The target was the DNA gyrase inhibitor GyrI from Conexibacter.

Target sequence: MTTQQPDLLAASTPPRIEERPAQPYVALHAEGDVDDFRATVDEIFPALFAWLGEHGVEPAGPPFMSYPLYEEGGRFVVDVAAPLATGAQVAGDGRARVDFLPAGRWLVYDHRGAYRATTARWEGRDLAAAHELVIAHALDNRLRFAGEQSDDGFRFEARVERYLAGPPQIDDPADWRTELAFLLAD

Starting minibinder: MREWWQVLYEFYKNPDKATEEEKREVREMLDAPSDRLAMFLRDGRPRIRRELRKYFGPDSPFGFRR

The two are predicted to dock like this:
Amino acid sequence: MTTQQPDLLAASTPPRIEERPAQPYVALHAEGDVDDFRATVDEIFPALFAWLGEHGVEPAGPPFMSYPLYEEGGRFVVDVAAPLATGAQVAGDGRARVDFLPAGRWLVYDHRGAYRATTARWEGRDLAAAHELVIAHALDNRLRFAGEQSDDGFRFEARVERYLAGPPQIDDPADWRTELAFLLAD
Amino acid sequence: MREWWQVLYEFYKNPDKATEEEKREVREMLDAPSDRLAMFLRDGRPRIRRELRKYFGPDSPFGFRR
Repeated sequence: MTTQQPDLLAASTPPRIEERPAQPYVALHAEGDVDDFRATVDEIFPALFAWLGEHGVEPAGPPFMSYPLYEEGGRFVVDVAAPLATGAQVAGDGRARVDFLPAGRWLVYDHRGAYRATTARWEGRDLAAAHELVIAHALDNRLRFAGEQSDDGFRFEARVERYLAGPPQIDDPADWRTELAFLLAD
Repeated sequence: MREWWQVLYEFYKNPDKATEEEKREVREMLDAPSDRLAMFLRDGRPRIRRELRKYFGPDSPFGFRR
């Protein structure tokens, strides 16, 4: 067979550097204790789409999460975001913020697989492992992330998780596609 | 054919025009975010946080010196 059921981890390519233009987006912002993260996202993700529908703002591509915090004492900060077409005339309001993912060099990794390791099949092969893989790649290749050190962690200028394909349209987690993209320092 | 975010957008734009199939699909998208669409930040962040110290040094991607 020339078209095998791929060894899905073996089919993933290593992280790569891509030069990207600025990407406008609209987002709802949340932060809090990591123990509340799931409930918070379950609330604001539909709220983003309610806002989009109410304002007639169609996403220009896959929605994404932006995660600036790395190791800040059990806290989370997240933007739940929809990309906008270049030149879109969209104004934020008291809930939704319009902003840009910066132009520049991005370290990009295409994850194939489950979001969470809830079974042995996905142990060490979920999104958490994918984030670790990208960071380890940066270390191994002497790449620096854009961002700022803090007292007990790091704040990425942009660390993005973009959901290209997944449930319920795709049943098998092996066929789910999530892009990780981390802005690099100059 | 239609991307998942287009299905979700059209539903919220015109919920009264959604077919029963579209309503089911949207419910599944929304009912699954904690397991399917939602981020796994909790699982990833504690694990990365616990291993942060291996990223200290001159080649640190974060610029950590100590």

All structures and changes in binding described here were predicted by computation, not measured in the lab.

## Mutant 1: E3->A, Y9->F, R49->Y

Incorporating E3->A, Y9->F and R49->Y was predicted to reduce affinity, so the starting design remained the running best. In the binder's first helix, F9 covered the same target patch as the tyrosine, from F49 to P59. Positions 3 and 49 only grazed the target before and after. The contacts offered no clear explanation, and no single mutation could be blamed.

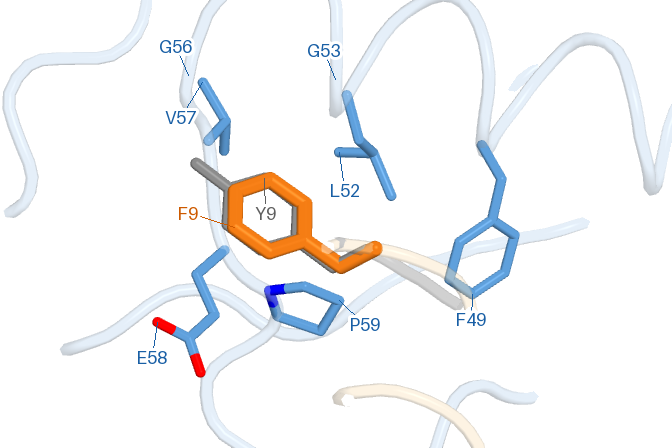
Y9->F beside target F49, L52 and P59, with the old side chain gray, the new one orange and target residues blue. These views use one predicted model apiece and draw its polar contacts as dashes; some don't hold up in repeat predictions, and the text doesn't count them.

## Mutant 2: W5->T

Following W5->T, the binder was expected to bind far less tightly, and the mutation was dropped. In helix 1, W5 had rested against target F49, P59, G61, P62 and P63 and hydrogen-bonded to the G61 backbone. The mutant could not be placed reliably, but threonine was presumably too small to cover that surface.

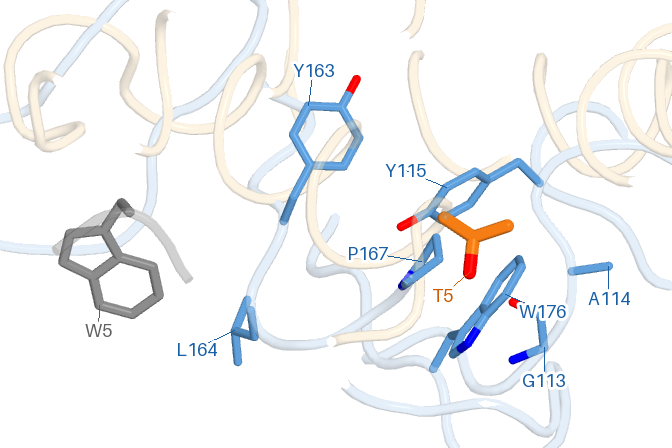
W5->T, laid onto the earlier design's pose, with target Y115, Y163, L164 and W176.

## Mutant 3: Y55->M

Our calculations indicated that Y55->M was roughly neutral toward complex formation, and it was not kept. Binder Y55, in helix 3, lay against target I135 and L139. Methionine retained the L139 contact, suggesting that a flexible hydrophobic side chain sufficed in this design.

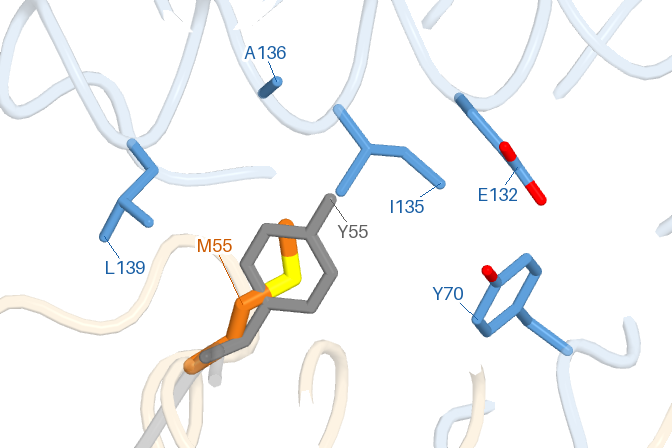
Y55->M near target I135 and L139.

## Mutant 4: L30->I, A38->L, L52->K

For L30->I, A38->L and L52->K together, the prediction was that binding held, and none was carried forward. In helix 2, I30 stayed on target P46, while L38 reached target F37 and Y67. In helix 3, K52 traded packing on target Y70 and E71 for a salt bridge to E72. Gains and losses may have cancelled.

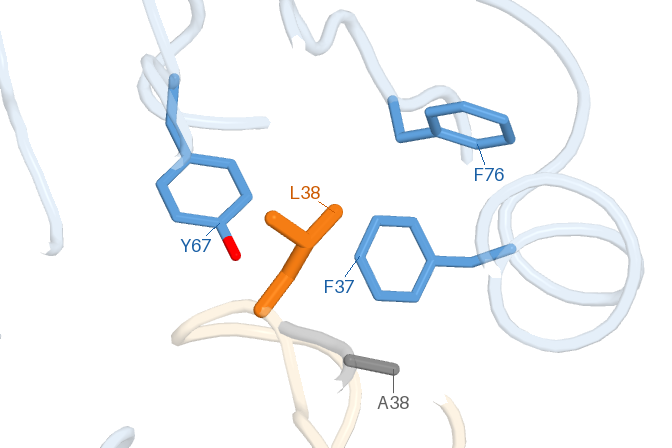
A38->L near target F37, Y67 and F76, with the old binder laid onto the new pose.

## Mutant 5: L41->Y

Introducing L41->Y left the modelled affinity about the same, so leucine stayed. Both side chains met target F37 from the end of helix 2. Neighboring binder R42 gained a salt bridge to target D126, but the larger ring brought no evident net benefit.

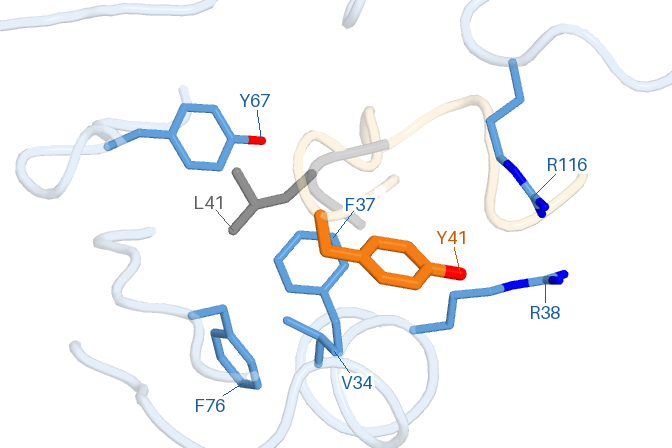
L41->Y among target V34, F37, R38 and Y67.

## Mutant 6: R45->Y

Placed in the running best, R45->Y seemed favorable to predicted binding, and it was adopted. The helix 3 arginine had only brushed target Y70 and E71. Tyrosine settled against target Y70 and E72 and hydrogen-bonded to the Y70 backbone. Binder R47 also gained a salt bridge to target D126, and binder I48 reached target H131, so the benefit may have come from better seating of the whole helix.

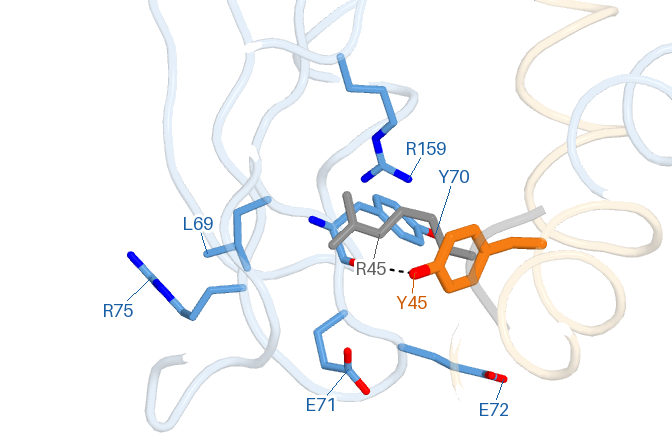
R45->Y beside target Y70, E71 and E72.

## Mutant 7: Y55->A

Incorporating Y55->A was predicted to reduce affinity sharply, and it was rejected. In the running best, binder Y55 now nestled among target I135, A138, L139 and F145, with hydrogen bonds to the L143 and F145 backbones. Alanine scarcely reached L139. A large side chain probably mattered here, although the earlier methionine had been tolerated in a design where Y55 was less engaged.

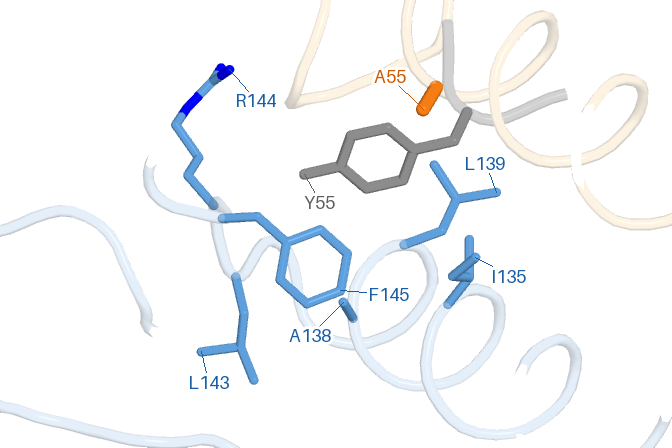
Y55->A with target I135, A138, L139, L143 and F145.

## Mutant 8: E28->D

Following E28->D, the binder was expected to bind about as tightly as the running best, which stayed unchanged. The shorter acid in helix 2 still leaned on target P168, a contact that apparently did not need glutamate's extra reach.

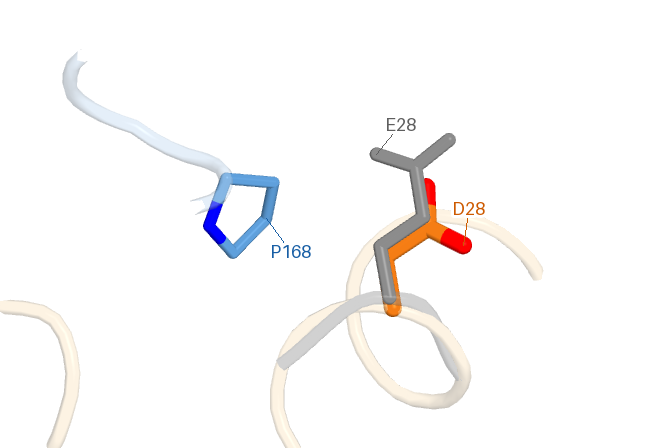
E28->D next to target P168.

## Mutant 9: F56->L

Our calculations indicated that F56->L made little difference to complex formation, and phenylalanine was retained. Both residues touched target F154 from helix 3, suggesting that this contact needed hydrophobic surface more than an aromatic ring.

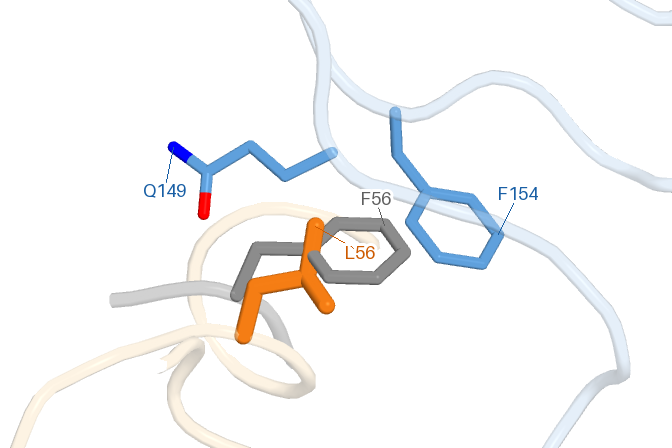
F56->L near target Q149 and F154.

## Mutant 10: L8->N, M29->F, Y55->E

With L8->N, M29->F and Y55->E, the computed consequence was weaker binding, and the set was discarded. Binder N8 still met target F49, though with a polar amide, and binder F29 moved from target P168 and Q169 to F45 as the pose shifted. Binder E55 made no lasting contact. A carboxylate plausibly suited the tyrosine's hydrophobic site poorly, but its effect could not be separated from the others.

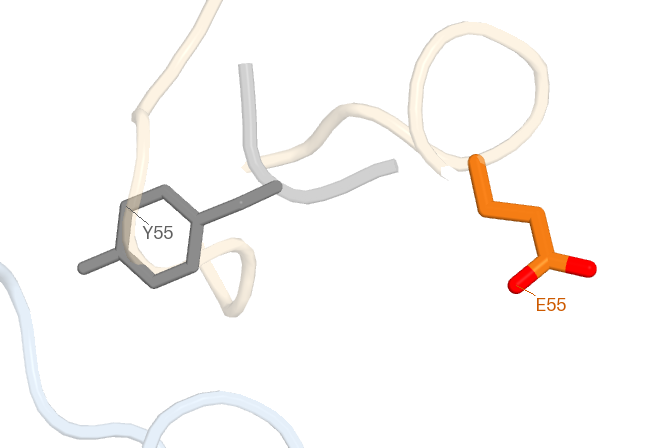
Y55->E, with the old binder laid onto the new pose and no target residue close enough to draw.

## Mutant 11: W5->F

Introducing W5->F greatly lowered the predicted affinity, so tryptophan stayed. As with threonine, no trustworthy pose emerged. Phenylalanine is aromatic, but it is smaller and lacks the indole NH that could bond to the backbone of target G61. Both substitutions pointed to a need for tryptophan's breadth, its hydrogen bond, or both.

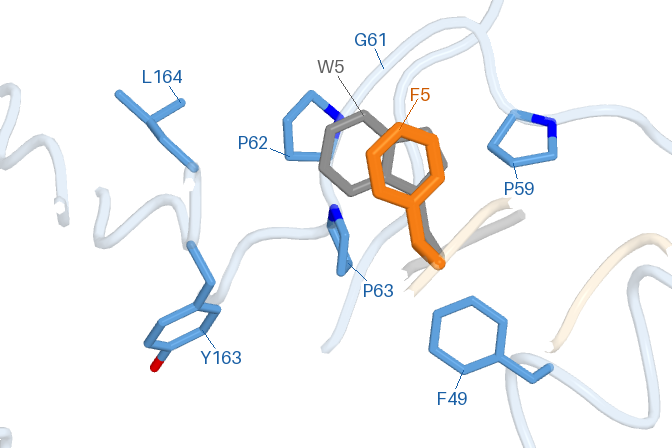
W5->F with target F49, P59, G61, P62 and P63.

## Mutant 12: L41->N

In the running best, L41->N appeared favorable to modelled binding, and it was carried forward with Y45. Leucine had contacted target F37, R38 and Y70, whereas asparagine lay against target R116. Further back along helix 2, binder L30, P33 and S34 gained contacts with target F45, D42 and R38, respectively. A smaller, polar residue may have let the helix settle in a way that leucine and tyrosine had not. Binder Y45 lost its hold on target Y70, so that interaction was apparently dispensable.

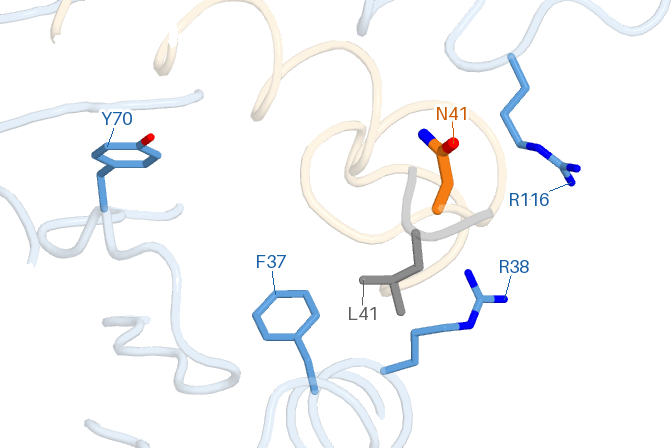
L41->N among target F37, R38, Y70 and R116.

## Mutant 13: E3->P, P33->L, L37->W

Incorporating E3->P, P33->L and L37->W was predicted to boost affinity, and all three entered the running best. In helix 2, W37 kept leucine's contacts with target F37, V41, M65 and Y163 and extended to R38, D42 and F45. Binder L33 stayed on target F45 but left D42, while binder P3, in the opening loop, remained peripheral. Fuller packing by the indole was an attractive explanation, but removing a helical proline could also have helped, and neither was tested alone.

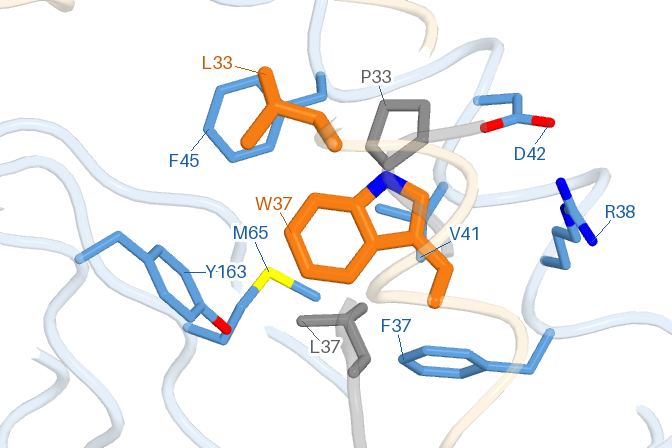
L37->W and P33->L with target F37, V41, F45, M65 and Y163.

## Mutant 14: P3->E, W37->L, Y45->R

Following the reversions P3->E, W37->L and Y45->R, the binder was expected to bind less tightly, and the running best stood. Binder L37 held only target V41 and M65. Binder Y45 had by now come to rest on target V34, whereas arginine found no stable partner, and position 3 stayed marginal. The result fitted a role for either aromatic residue without distinguishing them.

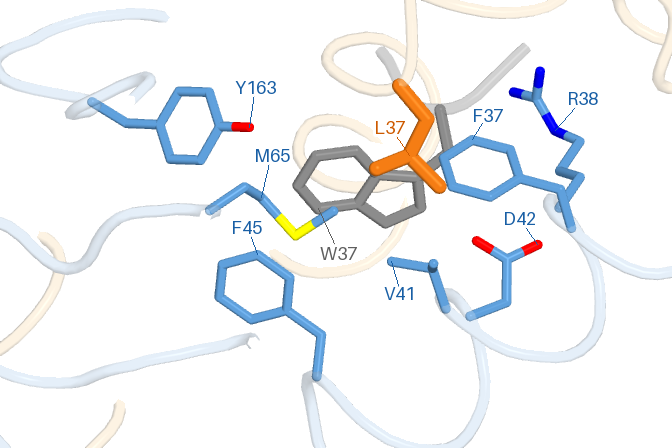
W37->L with target F37, V41, F45, M65 and Y163.

## Mutant 15: K13->M, Y45->F, Y55->D

Our calculations indicated that K13->M, Y45->F and Y55->D together disfavored complex formation, and none was kept. M13 in helix 1 made closer contact with target G53, and binder F45 preserved the contact with target V34. Binder D55 retained only target L139, losing the tyrosine's other packing and its hydrogen bonds. That loss was the likeliest cause, given the alanine result, though it was not isolated.

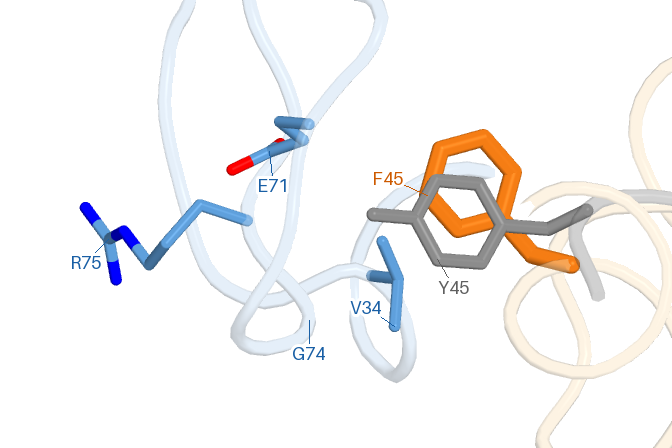
Y45->F near target V34, E71, G74 and R75.

## Mutant 16: R36->P

For R36->P, the predicted consequence was that binding held, and arginine was retained. Proline in helix 2 still lay against target Y115 and Y163 but lacked the hydrogen bond to Y115. That bond may have contributed little, or a new one from binder W37 to target D42 may have compensated.

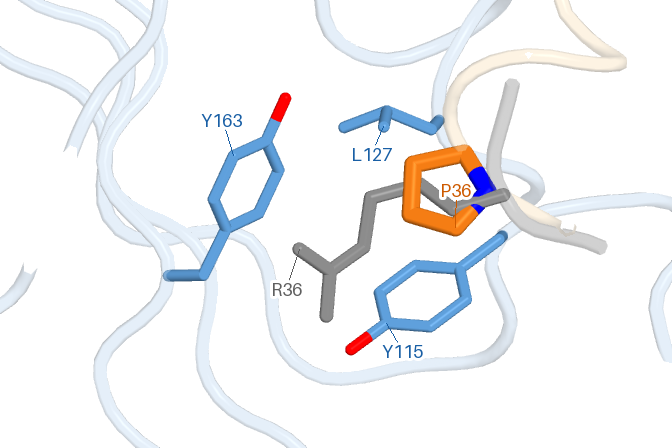
R36->P beside target Y115, L127 and Y163.

## The overall best and what GyrI favored

Mutant 13 was the overall best, carrying E3->P, P33->L, L37->W, L41->N and R45->Y. It was predicted to bind far better than the starting design, with a confidently modelled interface.

Final sequence: MRPWWQVLYEFYKNPDKATEEEKREVREMLDALSDRWAMFNRDGYPRIRRELRKYFGPDSPFGFRR

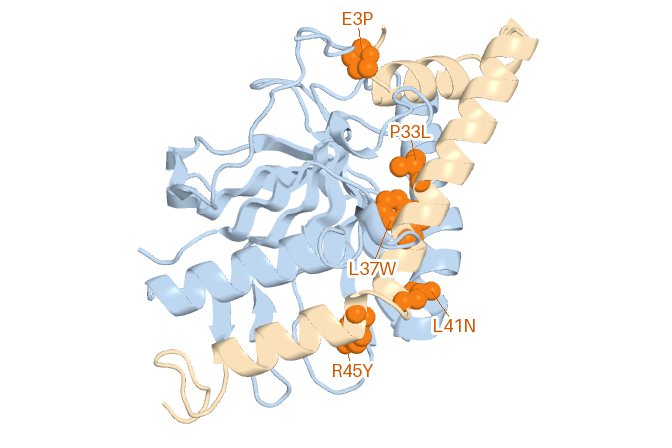
The final complex, with the target pale blue, the binder pale orange and side chains that differ from the start as orange spheres.

The predictions favored a large aromatic anchor on each binder helix. Helix 1 needed tryptophan at position 5, against target F49 and the proline-rich stretch around G61, with binder W4, Y9 and Y12 packing alongside. Helix 2 did best with W37 spread across target F37, V41, F45, M65 and Y163, although that evidence came only from combined mutations. Helix 3 favored Y55, with its ring among target I135, L139 and F145 and hydrogen bonds to the nearby backbone.

Around those anchors, the predictions preferred a small polar asparagine at binder position 41 and tyrosine over arginine at 45, while tolerating aspartate at 28, proline at 36 and leucine at 56. They argued against shrinking W5, even to another aromatic, against cutting Y55 back to alanine and, less directly, against placing an acid at position 55.